How does a small protein hold on to a surface that is crowded with negative charge, yet interrupted by leucines, glycines and a tryptophan? Carboxylates are comfortable in water, so a binder has to repay the cost of drying them while also fitting the nonpolar patches in between. That is the problem posed by our target, a DUF4375 domain-containing protein.

The target sequence: MSTHVDEIWNRALDLDSPAAATHPGDAALLTVLTFHGLVMDGGLLNAVELHMNDDVYPVDAVVDAYRFFGLEDAGGAIDNAVLELRERASDEDGEDDEDAAEERIDATYTLDDTDVEDALRVVLTNDPDAFAPLG

The starting design, an 87-residue minibinder: MSKKKASKKELRRIAKRRKWLEKLLEKASRVAGGEADVFRAAFEEVDAKADRLDADDLLAYYSHLIVAVNKLIMKYRRDENQFLRAR

Computed backbone of the complex, before any changes:
Amino acid sequence: MSTHVDEIWNRALDLDSPAAATHPGDAALLTVLTFHGLVMDGGLLNAVELHMNDDVYPVDAVVDAYRFFGLEDAGGAIDNAVLELRERASDEDGEDDEDAAEERIDATYTLDDTDVEDALRVVLTNDPDAFAPLG
Amino acid sequence: MSKKKASKKELRRIAKRRKWLEKLLEKASRVAGGEADVFRAAFEEVDAKADRLDADDLLAYYSHLIVAVNKLIMKYRRDENQFLRAR
């Protein structure tokens, strides 16, 4: 069990882009792993900002990939961060206000790596054909 | 074309992405060792010519490196998760 999760996890990260995946689960997995890693190291608001105009990982595709794995609360946090960025576009408040908003928004993303691994394990059990065969 | 100067917001975005990339490269060196060297070299190359790039190009280069280094880190994150689970 853990070997299949680890192999599929690593295989997804070896893809150049979601378009290179032959199966929708592999594309969604690469998308979630890429975005989750950015959140863990840079925070939710920065990760969303980096994806707002990204043709490879557009934000709506990121939310859809989280939904594919049943990670609905995280999908909602991503949507709320998009709204925050759009509202801040017209706001000229000082840096302290931006830092406080960033900390507030970043706190709404509560997944750790184990949560993502568990979500993958659930989808592998319930819909293994969404992923390319290992053998 | 005469509007090539980076705005105050663009300069702040560039600085934040550069700082983020530096932190990721430090982490990648810790977890992936020599595999991080190619990304460190790419960062140094872009950084050496940064004053000759417009803001959009520089942001794009830093952002592409952030994503690439992040993917490398995530491969080694699996090893850490296995270690933590094997209690």

The binder meets the target with its first and third helices. Every structure and every effect on binding described here is a computed prediction, with no measurement behind it. Each step edits the working design, meaning the best one so far, and is compared with it.

We begin with M74→F, which comes out behind in the prediction. The methionine, on the binder's third helix, lies against the target's W9, L13, L33 and G37, and its backbone hydrogen-bonds to W9. Phenylalanine keeps much of that packing and reaches the target's D113, but gives up the G37 contact and the hydrogen bond. A rigid ring may fit this spot less well than an aliphatic chain. We keep methionine.

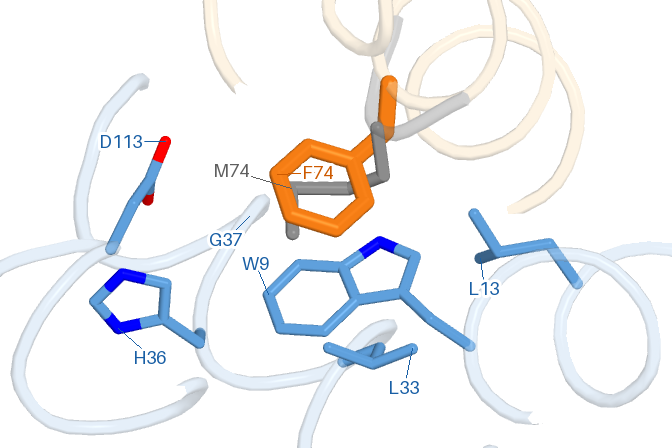
M74→F near the target's W9, L13, L33 and G37, with the old side chain gray, the new one orange and target residues blue. Dashes in these pictures mark polar contacts in a single prediction; the discussion ignores those that don't recur across predictions.

Next is S63→R/V67→I, and the prediction puts it ahead. On the third helix, serine only grazes the target's L50. Arginine lies along L50, hydrogen-bonds to its backbone and forms a salt bridge with the target's D54. Position 67 makes only glancing contacts with either side chain. The arginine looks like the natural explanation, since it serves nonpolar and acidic neighbours alike, but the edits are not separated. Both enter the working design.

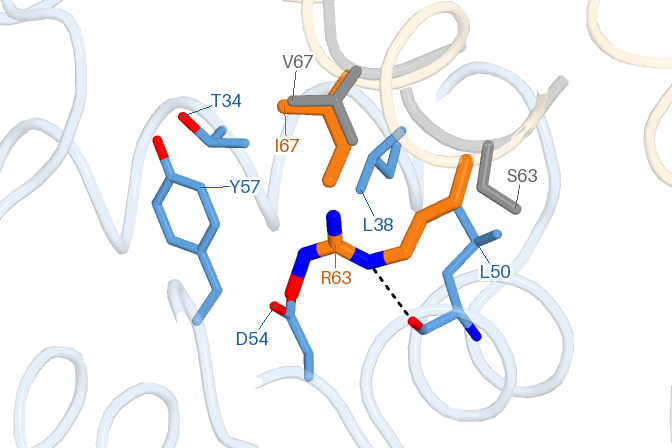
S63→R/V67→I with the target's T34, L38, L50, D54 and Y57.

R63→N/Q82→E is predicted to be deleterious. Asparagine still touches the target's L50, but loses the backbone hydrogen bond and the salt bridge to D54. Farther along the third helix, a glutamine that hydrogen-bonded to the target's D6 becomes a negative charge beside that aspartate. Either change could hurt, and neither is kept.

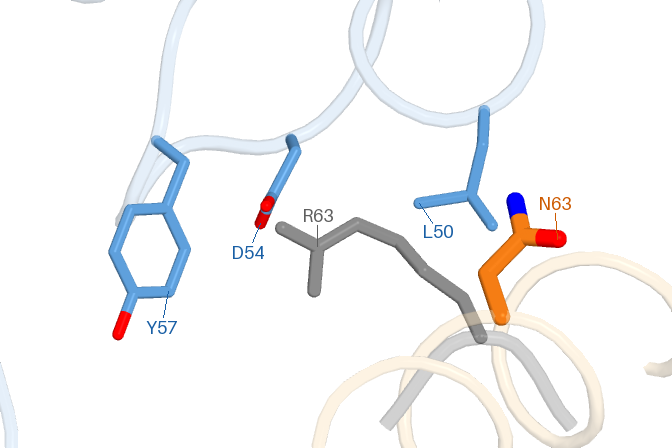
R63→N beside the target's L50, D54 and Y57.

Moving to the first helix, R13→Q/R17→T is predicted to bind more weakly. Both arginines form salt bridges with the target's E49, and the binder's R17 also rests on the target's L50. Glutamine merely brushes E49, and threonine finds no lasting partner. Leaving that glutamate without these countercharges is a plausible cost, so the arginines stay.

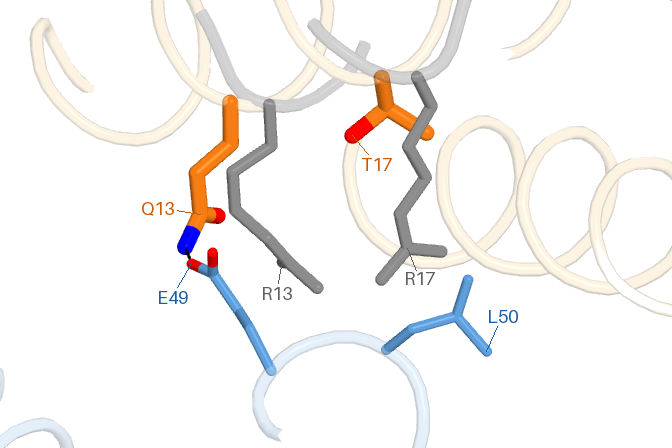
R13→Q/R17→T with the target's E49 and L50.

With D56→E, the prediction is essentially unchanged. Neither acid at this third-helix position makes sustained contact with the target, so the extra methylene has little to act on. The working design keeps aspartate.

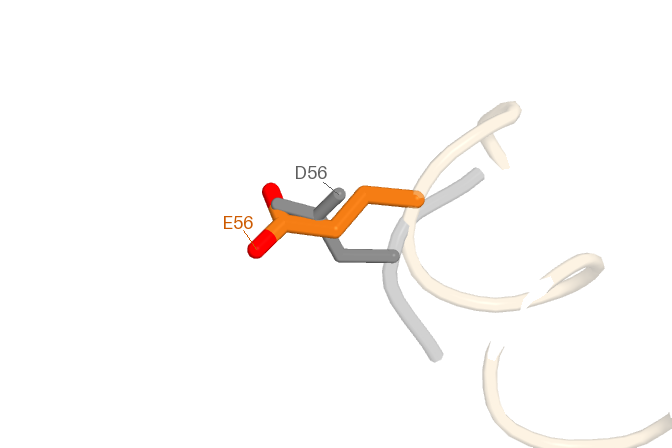
D56→E, with no target residue close enough to be drawn.

The pair R13→Y/I73→A falls behind in the prediction. Tyrosine leans against the target's E49, but cannot replace the arginine's salt bridge. On the third helix, alanine gives up isoleucine's light touch on the target's D41, and the binder's R77 loses its salt bridge to that same aspartate. Weaker charge pairing may be responsible, though we cannot divide the cost between the edits. Both are dropped.

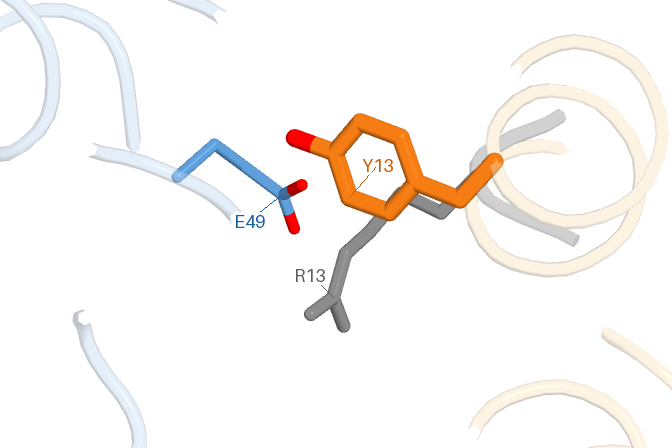
R13→Y beside the target's E49.

For K16→R/W20→R, again on the first helix, binding is predicted to be weaker. The lysine hydrogen-bonds to the target's N46 and pairs with E98 and E102, whereas arginine, despite its identical charge, holds on to nothing. The tryptophan covers the target's L38, G42, N46 and L50. Its replacement trades that broad cover for a salt bridge to D41 and a hydrogen bond to the L38 backbone. Added positive charge apparently does not make up for lost fit, and the original residues remain.

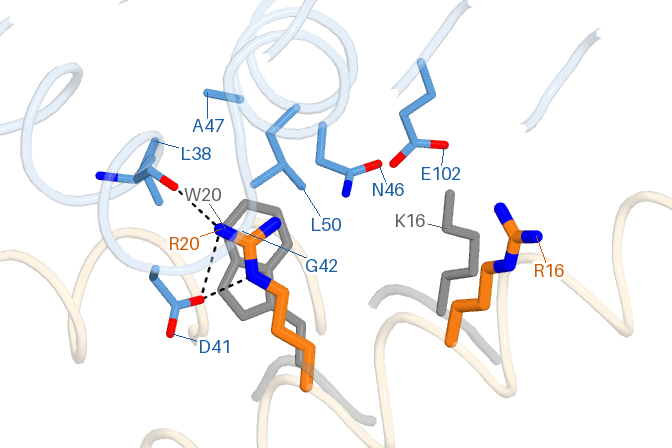
K16→R/W20→R with the target's L38, D41, G42, N46, L50 and E102.

Now R17→Q by itself: it is predicted to be deleterious. Glutamine preserves the contact with the target's L50 but loses the salt bridge to E49. The binder's K16 picks up E49 while letting go of the target's E102. This suggests that, in the present design, the charge at 17 contributes something beyond packing. We retain arginine.

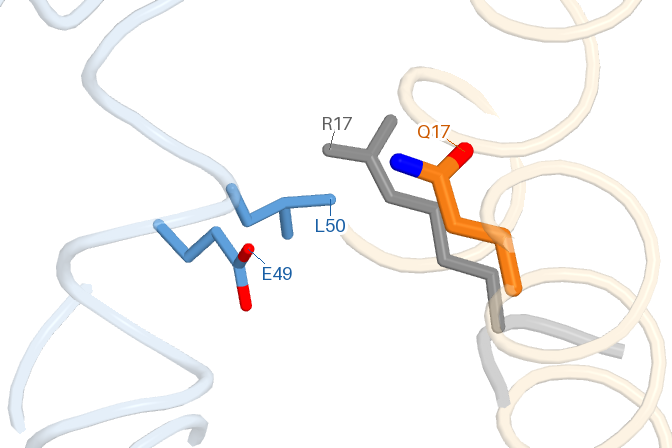
R17→Q next to the target's E49 and L50.

N81→E is predicted to be neutral. On the third helix, a hydrogen bond to the target's D113 gives way to a carboxylate near both D113 and E117. We might expect repulsion to tell, and the contacts do not explain why it doesn't. Asparagine stays.

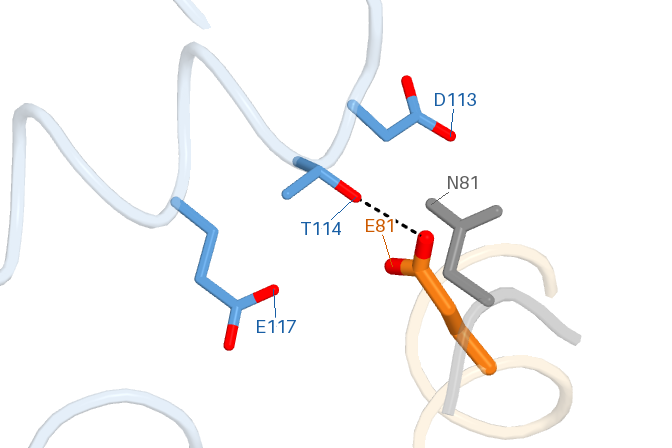
N81→E near the target's D113, T114 and E117.

N70→F/R78→H comes out behind in the prediction. The asparagine, in the middle of the third helix, hydrogen-bonds to the backbone of the target's T34 and L38 and sits against G37 and L38. Phenylalanine keeps only the packing. Histidine at 78 loses all of the arginine's contacts: salt bridges to the target's D6 and E117, and packing against W9. The whole binder also shifts on the target, which makes blame hard to assign. Neither edit goes forward.

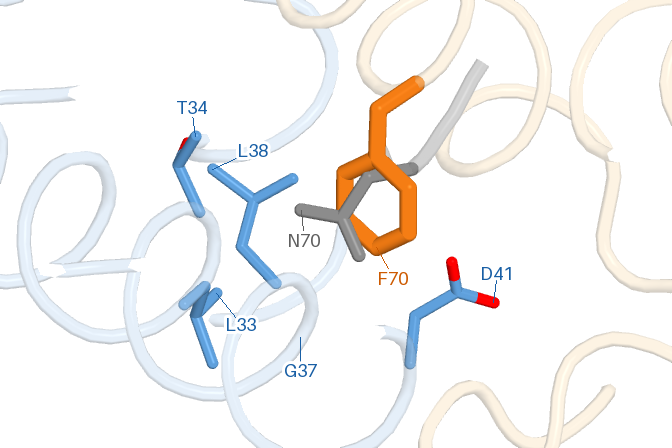
N70→F with the target's L33, T34, G37, L38 and D41.

Near the binder's C-terminus, R85→L makes no real difference to the prediction. In this model the arginine only skims the target's T114, and leucine makes no lasting contact. The position appears peripheral, and we leave it as it is.

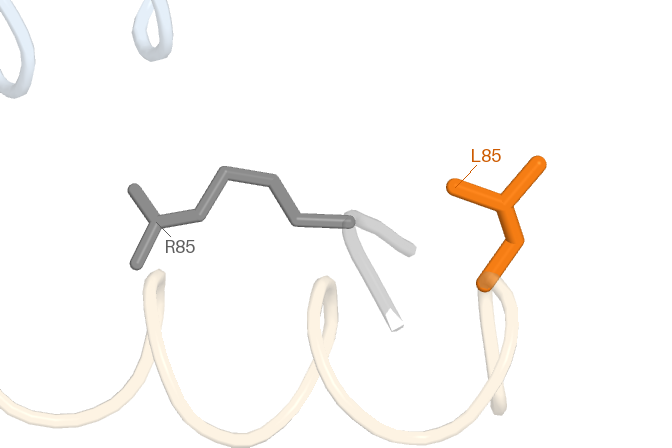
R85→L, with the old binder laid onto the new pose and no target residue close enough to be drawn.

K71→R is predicted to bind about as tightly as the working design. The lysine, on the third helix, lies across the target's L13 and L30 and hydrogen-bonds to the backbone of L15. Arginine lets go of L13 but adds a hydrogen bond to the backbone of the target's D16. It looks like an even trade, and lysine remains.

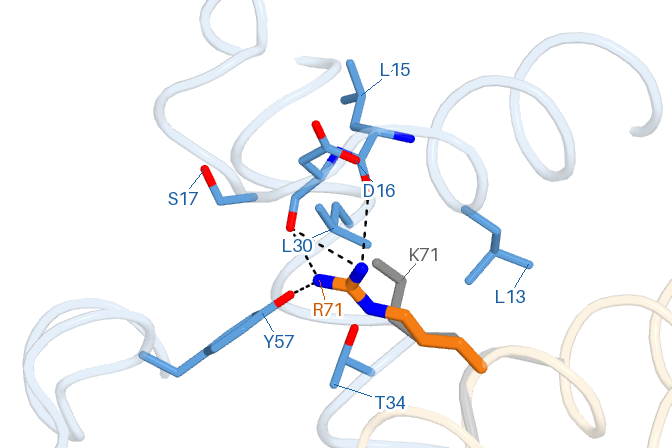
K71→R with the target's L13, L15, D16 and L30.

Then comes N70→M, which is predicted to be beneficial. Methionine gives up asparagine's hydrogen bonds to the target's backbone while staying against G37 and L38. Elsewhere, the binder's W20 gains a hydrogen bond to the target's D41, though several other contacts fade, so the contacts alone do not explain the gain. One reading is that a flexible nonpolar chain suits this patch better than an amide that must shed its water. Phenylalanine here came with another edit, so it cannot tell us whether a ring would also serve. M70 joins the working design.

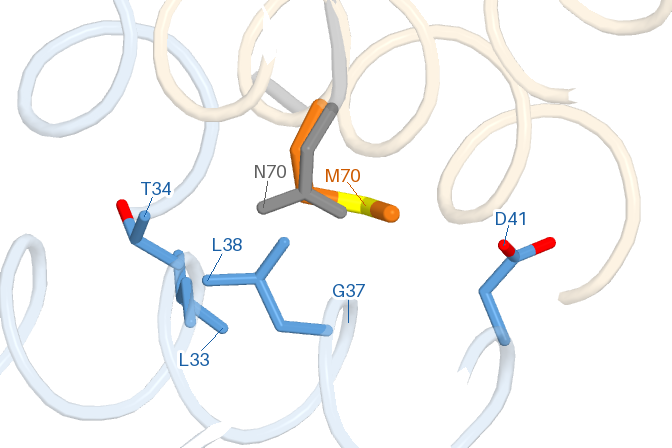
N70→M beside the target's T34, G37, L38 and D41.

L24→R/R77→I is predicted to bind far more weakly. On the first helix, the new arginine forms a salt bridge with the target's D41, but the binder's K27 loses its own, so little seems gained. On the third helix, R77 lies against the target's M40 and pairs with D113, and isoleucine does neither. The binder's K71 and K75 also come away from the target's L13. Losing R77 is a tempting explanation, but crowding charges around D41 could contribute too. We discard both edits.

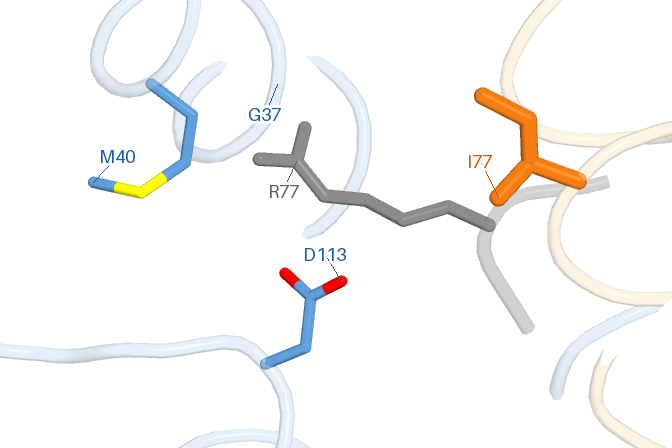
R77→I near the target's G37, M40 and D113.

R17→Q/K71→Q comes out level in the prediction. As before, glutamine at 17 keeps the target's L50 and loses the salt bridge to E49. Glutamine at 71 still lies on the target's L13 and L30, and exchanges the hydrogen bond to the L15 backbone for bonds to T34 and Y57. Since R17→Q alone fell behind earlier, Q71 may be compensating, although the design now also carries M70. The working design is unchanged.

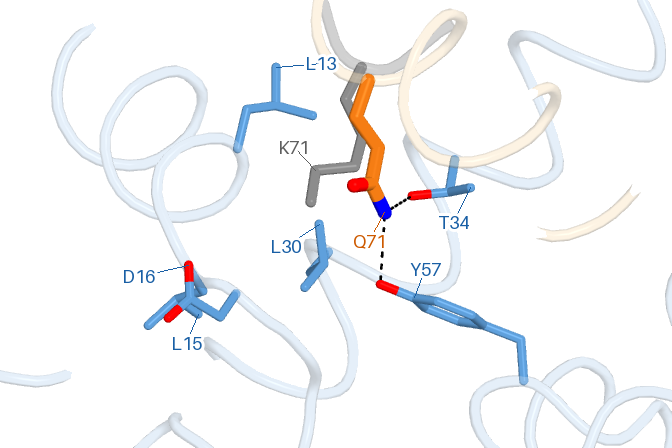
K71→Q with the target's L13, L15, L30, T34 and Y57.

The prediction is indifferent to M74→L. In the current model methionine touches the target's L13 and G37, and leucine does the same. Compare phenylalanine, which lost G37 and fell behind: this spot seems to prefer an aliphatic side chain of moderate size. Methionine stays.

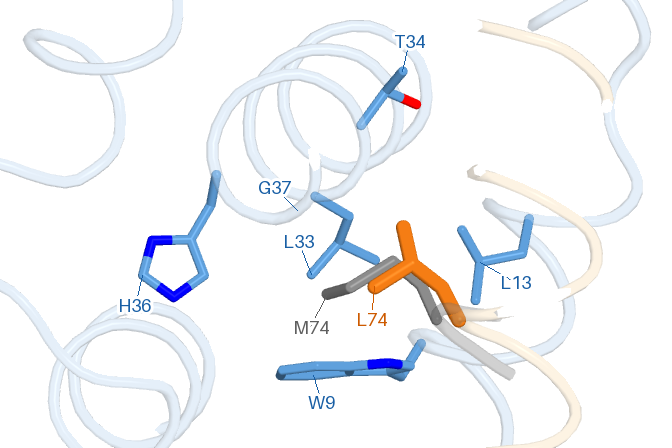
M74→L among the target's W9, L13, L33 and G37.

On the first helix, K23→R is predicted to be neutral. The lysine has no steady partner, while arginine reaches the target's D41 and forms a salt bridge. The binder's K27 already pairs with that aspartate, which may be why another cation adds so little. We keep lysine.

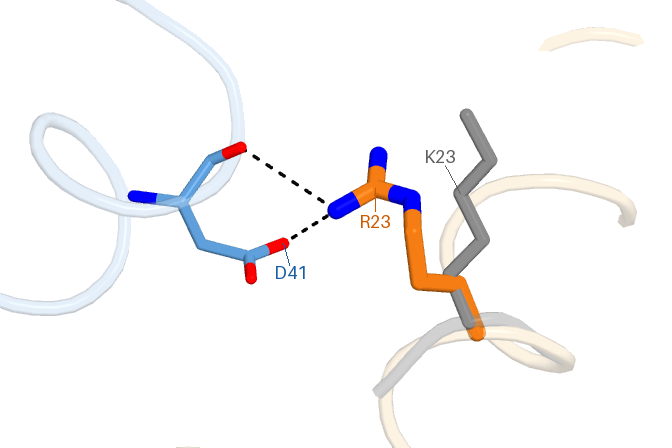
K23→R beside the target's D41.

I66→T leaves predicted binding about where it was. Both of these beta-branched side chains rest against the target's L50 from the third helix, and with threonine the binder's M70 also reaches the target's T34. The smaller, more polar residue appears to supply enough contact. The edit is not adopted.

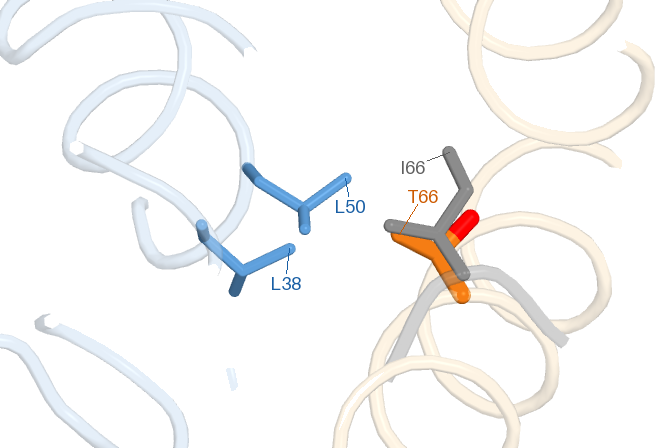
I66→T next to the target's L38 and L50.

The best design overall therefore carries S63→R/V67→I/N70→M. It comes out ahead of the start in the prediction, and its interface is modelled with confidence.

Its sequence: MSKKKASKKELRRIAKRRKWLEKLLEKASRVAGGEADVFRAAFEEVDAKADRLDADDLLAYYRHLIIAVMKLIMKYRRDENQFLRAR

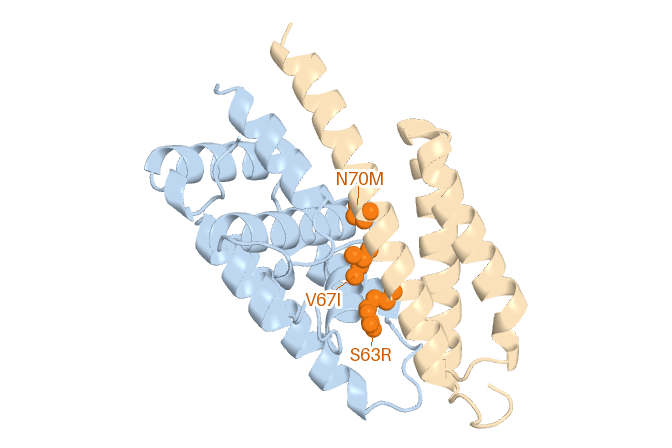
The final complex, with the target pale blue, the binder pale orange and side chains that differ from the start shown as orange spheres.

So what does this target want? The predictions favor a nonpolar centre surrounded by well-placed positive charges. In the centre, they favor methionine at binder position 70, over the target's G37 and L38, and methionine or leucine at 74, against L13 and G37. The binder's W20 provides broad cover of the target's L38, G42 and N46, and I67 meets the target's Y57 in the final model.

Around that centre, they favor long cationic side chains that reach an acid, often packing along the way. The binder's R63 pairs with the target's D54, R13 and R17 with E49, K16 with E98 and E102, K27 with D41, R77 with D113, and R78 with D6 and E117. Most of this evidence comes from paired edits, so individual contributions remain uncertain. There is room to vary binder positions 23, 56, 66, 81 and 85, and position 71 accepts arginine or, at least alongside Q17, glutamine.

The predictions argue against phenylalanine at 74, against stripping away the partners of the target's E49, and most strongly against combining arginine at 24 with the loss of R77. Nor do they reward extra cations aimed at the target's D41. Even on so acidic a surface, they favor charge where it has a partner of its own and leaves the nonpolar fit intact.